The starting design is an antibody Fv modelled against a histidine kinase from Pseudomonas, possibly a single domain of that protein. All structures and binding effects described here are computed rather than measured.

Target: MHQFQVLIHQPRPFHQIVLHQAFNAQGVYSVRLTEDMPGTLACLNQERPVDVLVLDHDMPISSAQSLFRHLATEGAAQALLFVGQGKGNGPDLAREARKLGLWVLDELPWPMSTVALGKALGRLPAPIG

Starting design: VH: QVQLVQSGAEVKKPGSSVKVSCKASGGDLNYHFISWVRQAPGQGLEYLGEVLSALDILNYNKKFKGRVTITADKSTSTAYMELSSLRSEDTAVYYCARISKALSPEPNNEDYWGQGTMVTVSS VL: DVVMTQSPLSLPVTLGQPASISCRSSQSLLSLRLIYKMNWFQQRPGQSPRRLIYKLSNRASGVPDRFSGSGSGTDFTLKISRVEAEDVGVYYCMQFSQGPITFGQGTKLEIK

Here is the predicted structure of the unmutated complex.
Amino acid sequence: MHQFQVLIHQPRPFHQIVLHQAFNAQGVYSVRLTEDMPGTLACLNQERPVDVLVLDHDMPISSAQSLFRHLATEGAAQALLFVGQGKGNGPDLAREARKLGLWVLDELPWPMSTVALGKALGRLPAPIG
Amino acid sequence: QVQLVQSGAEVKKPGSSVKVSCKASGGDLNYHFISWVRQAPGQGLEYLGEVLSALDILNYNKKFKGRVTITADKSTSTAYMELSSLRSEDTAVYYCARISKALSPEPNNEDYWGQGTMVTVSS
Amino acid sequence: DVVMTQSPLSLPVTLGQPASISCRSSQSLLSLRLIYKMNWFQQRPGQSPRRLIYKLSNRASGVPDRFSGSGSGTDFTLKISRVEAEDVGVYYCMQFSQGPITFGQGTKLEIK
């Protein structure tokens, strides 16, 4: 549990707090938070790995495409978790990520269930040493 | 099943250019890296570059940068590789390949290689 | 560029005997603490390459279980537990950890 490294991209302060608390409730404390794309890309460029990258499913398509280009070229995060309703800003971002071969761990709606989060995290393998 | 079908063999003179096509039988080539790899007679494999059309990604082996141009037509699911200023050392079989870089354990991301295109550069 | 160095370059083997091919990279291929970004390919005479092993140790679809991959850090091994006549060809390791993609020199496996 404590071994997972999580990066949360969420521009809305209330949602960011809810996500942080939900991961802590699952025993995941290695959580980094970002509210904009430059901050998120900066964290992905660090040597510290990202096991789960949490994304706002309602983020703008241009932001998502920039991120996907980075992930496709660098592979800086193992799995993606989309939180939100999706489709409000164009194509289904989770479906696009899957087409690109990125690992979409789950798609969780608001209000987010901590039980559903726990089930999603259970799909991750243990980190290698 | 996806198949990658390449254009036919070519004989070229030094100083000219060659453009090799690679077409997928499936409709979603645009979401995968399509890599170009060559093999000179009796030699090993050498990467030239790659394209991912859906994200407008182009990567080149800097050894060949300036002579290799990789393009793709999203509407026809066809990738192209053009090699300019040909020399006798460019005589090789040129492959296109879908080489998966997927991290997910679940996607069926098999690698596919085209049949190869022989390019012979001679006077 | 990441250099991939294979040994041996020529590998004559008696039918039914094991074979082992080594590949060394000039830097670690481990990504995200989980995945080694390296594959093994087989090229039979007159054919296009085909993937045998992906991400260090995963057998590709249709590859017999006599093929296995292992390693860590910068040292990798492809093993064939019992060589069969159909295994004749050239074997390449490949890394995709850093651009450009690079291949080992190839190991030509022949039956004695």
């Amino acid at each position: 549990m404590h071994q997972f490294q999580v990066l949360i991209h969420q521009p809305r302060p209330f949602h960011q707090i809810v996500l942080h608390q939900a991961f802590n409730a699952q025993g995941v404390y290695s959580v980094r938070l970002t509210e904009d794309m430059p901050g998120t890309l900066a964290c992905l460029n660090q040597e510290r790995p990202v096991d789960v990258l949490v994304l706002d499913h309602d983020m703008p398509i241009s932001s998502a495409q920039s991120l996907f280009r980075h992930l496709a070229t660098e592979g800086a995060a193992q799995a993606l978790l989309f939180v939100g309703q999706g489709k409000g800003n164009g194509p289904d971002l989770a479906r696009e990520a899957r087409k690109l071969g990125l690992w979409v761990l789950d798609e969780l709606p608001w209000p987010m269930s901590t039980v559903a989060l726990g089930k999603a995290l259970g799909r991750l393998p243990a980190p290698i040493g | 099943q996806v198949q990658l079908v390449q254009s036919g063999a070519e004989v070229k003179k030094p100083g000219s250019s060659v453009k090799v096509s690679c077409k997928a039988s499936g409709g979603d080539l645009n979401y995968h890296f399509i890599s170009w790899v060559r093999q000179a007679p009796g030699q090993g494999l050498e990467y030239l570059g790659e394209v991912l059309s859906a994200l407008d990604i182009l990567n080149y082996n800097k050894k060949f940068k300036g002579r290799v141009t990789i393009t793709a037509d999203k509407s026809t699911s066809t990738a192209y590789m053009e090699l300019s200023s040909l020399r006798s050392e460019d005589t090789a079989v040129y492959y296109c390949a879908r080489i998966s870089k997927a991290l997910s354990p679940e996607p069926n991301n098999e690698d596919y290689w085209g049949q190869g295109t022989m390019v012979t550069v001679s006077s | 560029d990441v250099v991939m160095t294979q040994s041996p370059l020529s590998l004559p083997v008696t039918l039914g005997q094991p074979a082992s091919i080594s590949c060394r990279s000039s830097q670690s291929l481990l990504s995200l603490r989980l995945i080694y970004k390296m594959n093994w390919f087989q090229q039979r005479p007159g054919q296009s390459p085909r993937r045998l092993i992906y991400k260090l140790s995963n057998r590709a679809s249709g590859v017999p279980d006599r093929f296995s991959g292992s390693g860590s850090g910068t040292d990798f091994t492809l093993k064939i537990s019992r060589v069969e006549a159909e295994d004749v060809g050239v074997y390449y390791c490949m890394q995709f950890s850093q651009g450009p993609i690079t291949f080992g020199q190839g190991t030509k496996l022949e039956i004695k």

Numbering is sequential along each chain; antibody residues are labelled heavy or light, and unlabelled residues are the target's. Heavy Tyr31 hydrogen-bonds to Glu96 and rests against Lys99 and Leu100, while heavy Phe33 meets Ala72. Heavy Leu55 lies against Phe68 and Leu100, with a backbone hydrogen bond to Arg69, which heavy Ile57 also contacts. Heavy Leu103 sits on Gly75, and heavy Ser104 and heavy Pro105 on Trp103. Light Arg33 forms a salt bridge with Asp51, and light Leu34 meets Ile128.

## Candidate 1

Heavy Ile57Leu + heavy Ser104Pro likely makes binding neither tighter nor looser, so the starting design remains the incumbent. In CDR-H2, leucine only grazes Arg69 and Thr73, and in CDR-H3, proline gives up serine's contact with Trp103. New contacts may compensate: light Leu32 meets Glu47, and light Lys37 forms a salt bridge with Glu74.

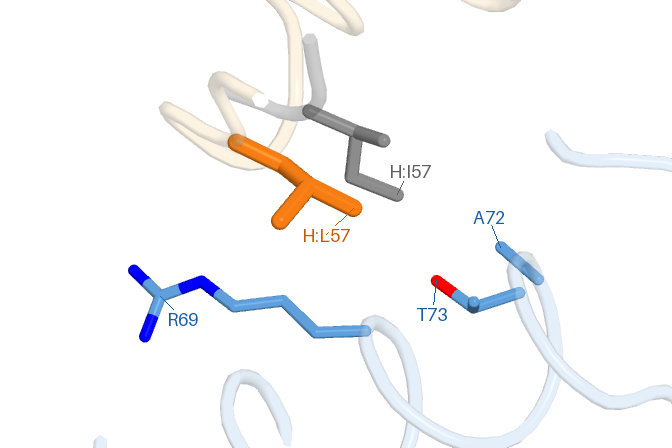
Heavy Ile57Leu beside Arg69, Ala72 and Thr73, with the old side chain gray, the new one orange and target residues blue. Each close-up shows one of several predicted models, with close polar atoms joined by dashes; the text follows the consensus of the predictions, so the two can differ.

## Candidate 2

Relative to the incumbent, heavy Phe33Tyr + heavy Ser104Asn is predicted to weaken the association. The CDR-H1 ring, now bearing a hydroxyl, retains only marginal contact with Ala72. Asparagine trades packing against Trp103 for a hydrogen bond to the Gly101 backbone, which may not repay the lost packing.

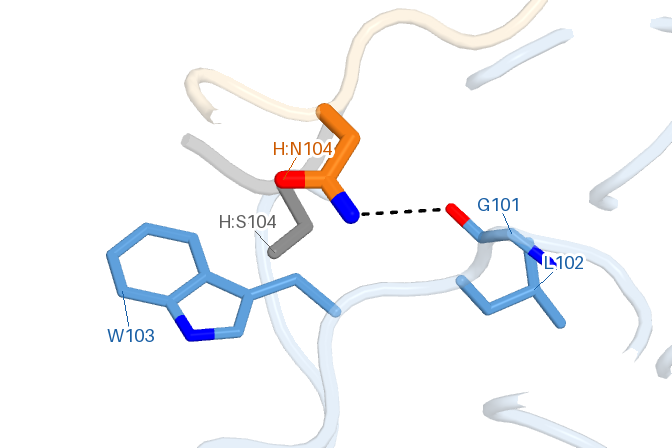
Heavy Ser104Asn beside Gly101, Leu102 and Trp103.

## Candidate 3

The predicted effect of heavy Leu103Asp + light Leu32Lys on binding is positive, and both mutations are carried forward. In CDR-L1, leucine only skimmed the target, whereas lysine hydrogen-bonds to the Asn45 backbone and lies against Gln46. Light Arg33 gains a hydrogen bond to Gln78, while the aspartate loses most of the Gly75 contact. Lysine's long reach and terminal donor plausibly help, although neither mutation is tested alone.

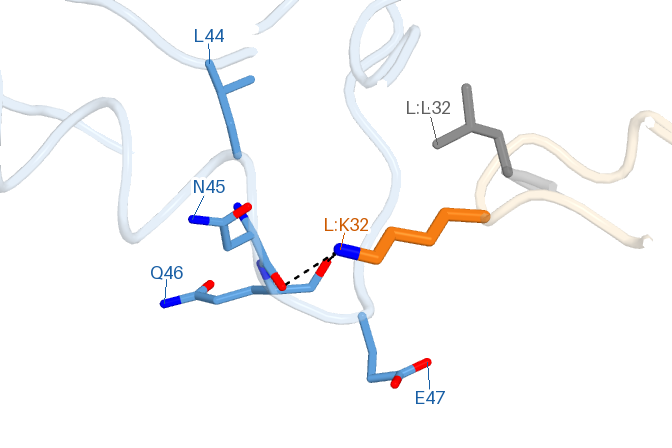
Light Leu32Lys near Asn45 and Gln46, with the old binder superimposed on the new pose.

## Candidate 4

Computed against the new incumbent, heavy Tyr31Glu + light Lys32His is strongly negative for binding. No reliable pose emerges, so the new contacts are unknown. Glutamate would replace the ring lying against Lys99 and Leu100 with a negative charge near Glu96, and histidine may be too short to reach the Asn45 backbone.

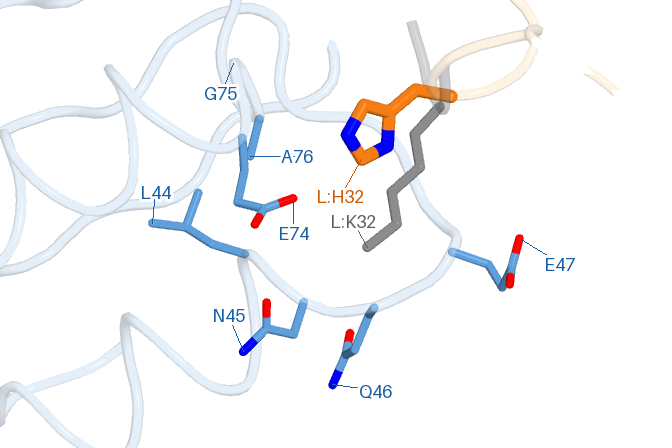
Light Lys32His superimposed on the earlier design's pose, near Asn45, Gln46 and Gly75.

## Candidate 5

Light Lys32Gly + light Arg33Ile likely makes the antibody a much looser binder than the incumbent. Glycine loses lysine's contacts with Asn45 and Gln46. Isoleucine meets His2 and Pro49, whereas arginine lay along Ala76, Ala77 and Gln78 and hydrogen-bonded to the last. Removing both donors may loosen this loop's hold.

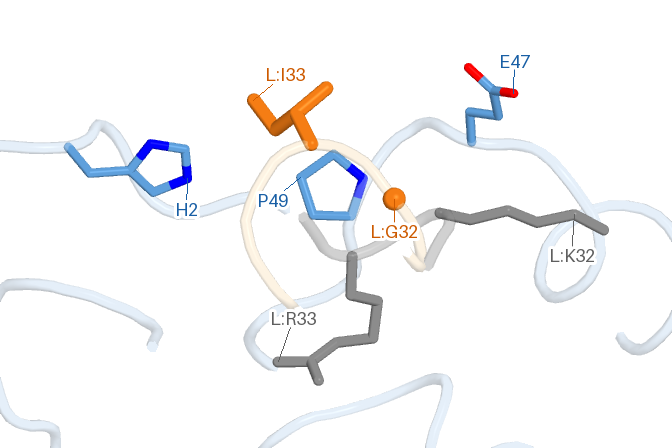
Light Lys32Gly + light Arg33Ile near His2, Glu47 and Pro49, with the old binder superimposed on the new pose.

## Candidate 6

Relative to the incumbent, heavy Ala54Asp + heavy Ser104Ala greatly weakens the modelled association. Aspartate finds no stable partner where alanine brushed Gln65 and Leu100, while the new CDR-H3 alanine keeps the Trp103 contact. Heavy Ala102 gains Gly101, but heavy Phe33 leaves Ala72, and light Lys32 leaves Asn45 and Gln46. An unpaired charge near Leu100 may disturb the wider fit.

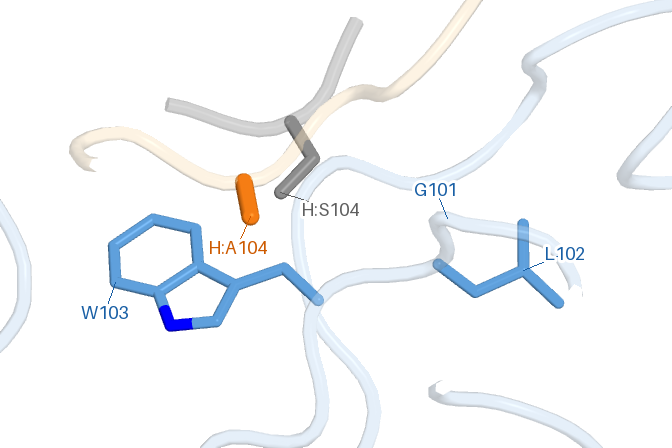
Heavy Ser104Ala beside Gly101, Leu102 and Trp103.

## Candidate 7

The expected effect of heavy Asp103Gln + heavy Ser104His on binding is neutral, and the incumbent stays. Glutamine hydrogen-bonds to the backbone of Gly75, which aspartate scarcely reached, and histidine maintains the Trp103 contact. Light Lys32 gains a bond to the Leu44 backbone. Losses may cancel these gains: heavy Pro105 leaves Trp103, light Lys32 leaves Gln46, and light Arg33 leaves Ala77.

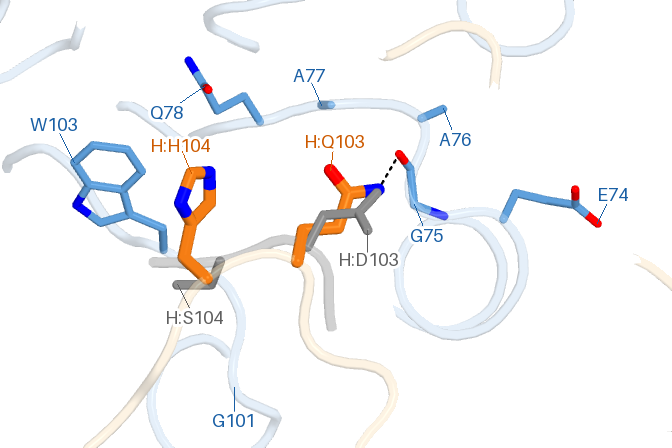
Heavy Asp103Gln + heavy Ser104His near Gly75, Gly101 and Trp103.

## Candidate 8

Computed against the incumbent, heavy Ala54Val + heavy Ala102Ile is positive for binding, and both mutations are kept. In CDR-H3, alanine hardly reached Gly101, whereas isoleucine fits against Ala72, Gly101 and Leu102. Valine remains marginal to Gln65 and Leu100, and light Lys32 loses its Gln46 packing. Nonpolar filling by isoleucine is a plausible explanation, but valine's share cannot be separated.

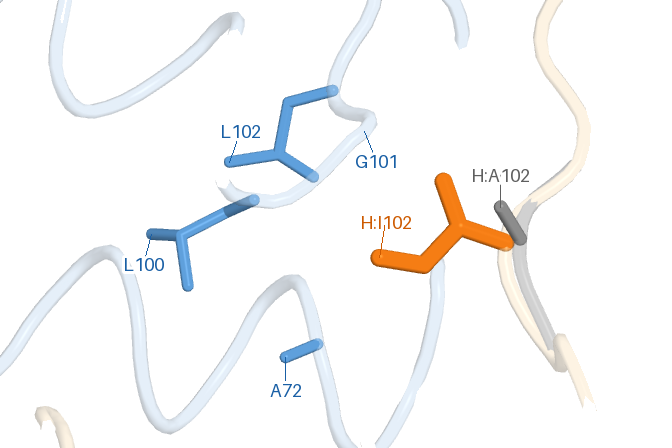
Heavy Ala102Ile among Ala72, Leu100, Gly101 and Leu102.

## Candidate 9

Heavy Tyr31Asn + heavy Asn109Asp likely makes binding far looser than in the new incumbent. The antibody cannot be placed reliably. The original CDR-H3 asparagine only grazed Gly101, whereas tyrosine engaged Glu96, Lys99 and Leu100. Loss of the ring is therefore the likelier cause, though the added charge may contribute.

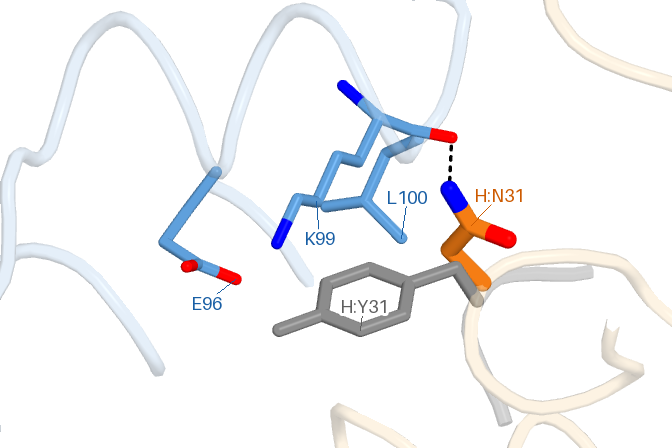
Heavy Tyr31Asn beside Glu96, Lys99 and Leu100.

## Candidate 10

Relative to the incumbent, heavy Ile57Gln + heavy Pro105Met is predicted to weaken the association sharply. Glutamine keeps the Arg69 contact and adds Thr73, and methionine still meets Trp103, so the contacts do not explain the result. One possibility is that both flexible replacements cost more to hold in place.

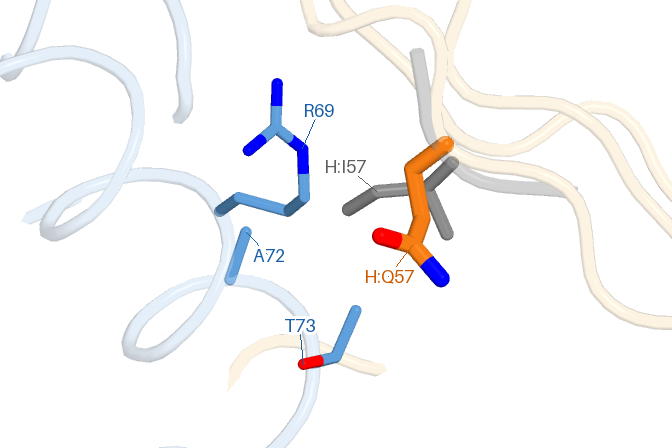
Heavy Ile57Gln beside Arg69, Ala72 and Thr73.

## Candidate 11

The modelled effect of heavy Val54Ala + heavy Ile102Asn + light Lys32Leu on binding is negative. Alanine, like valine, makes little contact. Asparagine exchanges isoleucine's packing for a hydrogen bond to the Gly101 backbone, while leucine exchanges lysine's bond to the Asn45 backbone for contact with Glu47. Both exchanges may mismatch polarity, putting an amide on a nonpolar patch and a hydrocarbon on a polar one.

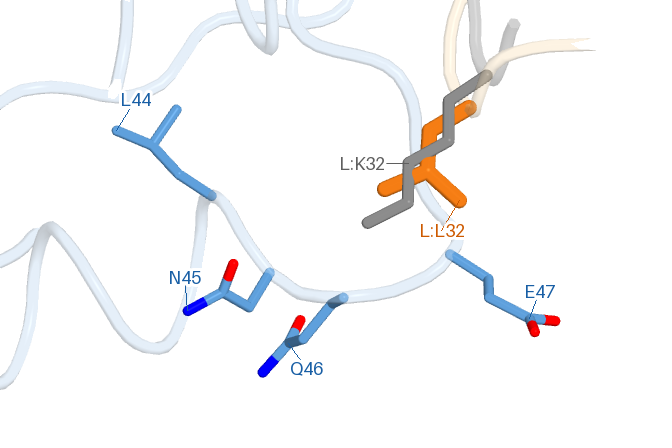
Light Lys32Leu beside Leu44, Asn45, Gln46 and Glu47.

## Candidate 12

Computed against the incumbent, heavy Asp56Glu + heavy Pro107Gly + light Arg33Leu is positive for binding, and all three are carried forward. Here arginine had a salt bridge with Asp51, a bond to the Val50 backbone and contact with Gln78. Leucine gives these up, keeps Ala76 and Ala77, and adds Pro49 and Ile128, a nonpolar surface that plausibly suits it. Light Lys32 also gains a bond to the Leu44 backbone. Glutamate merely brushes Arg69, and glycine, like proline, has no persistent contact, though either could help indirectly.

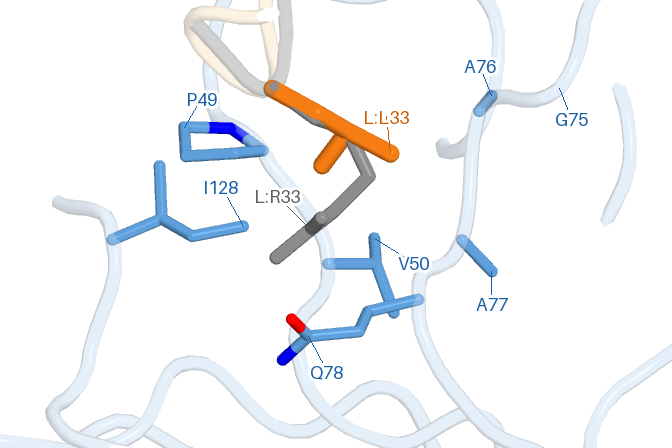
Light Arg33Leu among Pro49, Ala76, Ala77 and Ile128.

## Candidate 13

Heavy Leu55Arg + light Lys32Ser likely makes the antibody a far looser binder than the new incumbent. No dependable pose is found. Arginine would bring a positive charge near Arg69, where leucine also covered Phe68 and Leu100. Serine is probably too short to preserve lysine's bonds to the Leu44 and Gln46 backbones.

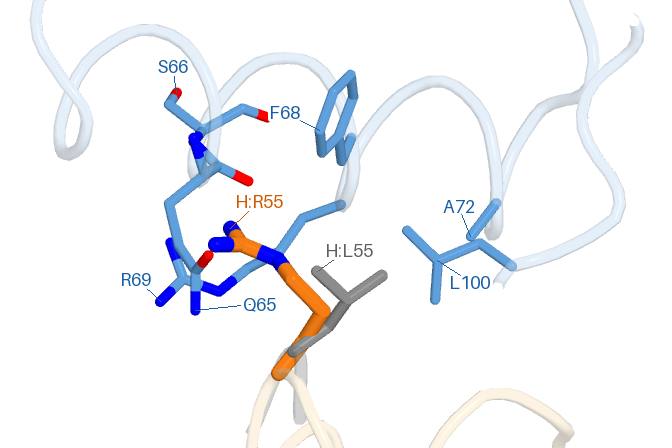
Heavy Leu55Arg superimposed on the earlier design's pose, near Phe68, Arg69 and Leu100.

## Candidate 14

Relative to the incumbent, heavy Tyr31Phe + light Leu33Val + light Leu34Phe weakens the predicted association. Lacking a hydroxyl, heavy Phe31 loses Glu96 but keeps Lys99 and Leu100. The shorter light Val33 retains only Ala77, and light Lys32 loses its Leu44 bond. Light Phe34 adds Pro49 and Gly129, and heavy Glu106 gains a salt bridge with Arg98, apparently too little to compensate.

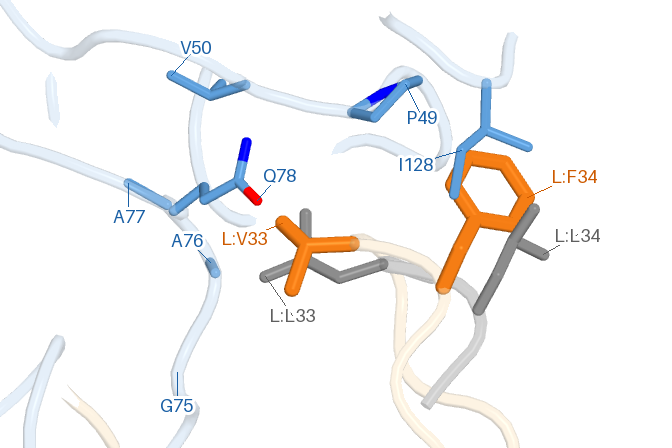
Light Leu33Val + light Leu34Phe near Pro49, Ala77 and Ile128.

## The resulting design

Candidate 12 is the best design overall, with a confidently modelled interface and far better predicted binding than the start. It carries heavy Ala54Val + Asp56Glu + Ala102Ile + Leu103Asp + Pro107Gly and light Leu32Lys + Arg33Leu.

Final design: VH: QVQLVQSGAEVKKPGSSVKVSCKASGGDLNYHFISWVRQAPGQGLEYLGEVLSVLEILNYNKKFKGRVTITADKSTSTAYMELSSLRSEDTAVYYCARISKIDSPEGNNEDYWGQGTMVTVSS VL: DVVMTQSPLSLPVTLGQPASISCRSSQSLLSKLLIYKMNWFQQRPGQSPRRLIYKLSNRASGVPDRFSGSGSGTDFTLKISRVEAEDVGVYYCMQFSQGPITFGQGTKLEIK

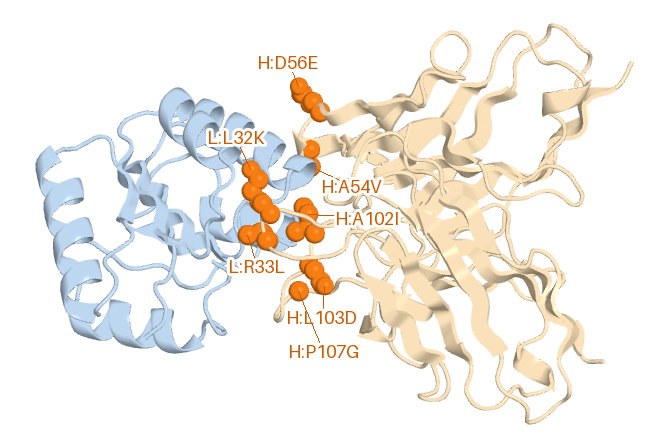
The final complex, with the target pale blue, the binder pale orange and side chains that differ from the start as orange spheres.

Because mutations come in groups, preferences at single positions are inferences. On the heavy chain, the predictions favor tyrosine at 31, with its ring against Lys99 and Leu100 and its hydroxyl available to Glu96. They favor nonpolar side chains around Phe68, Arg69, Ala72 and Leu102, supplied by heavy Phe33, heavy Leu55, heavy Ile57 and heavy Ile102. Heavy Ser104, heavy Pro105 and heavy Glu106 cover Trp103, and the glutamate also pairs with Arg123.

On the light chain, they favor a long donor such as lysine at 32 to reach the backbone from Leu44 to Gln46, and leucines at 33 and 34 for the patch spanning Pro49, Ala76, Ala77 and Ile128. Light Lys37 adds a bond to the Glu74 backbone.

The predictions argue against replacing heavy Tyr31, placing charge at heavy 54 or 55, shortening light Lys32, combining heavy Ile57Gln with heavy Pro105Met, or trading established packing for an isolated hydrogen bond.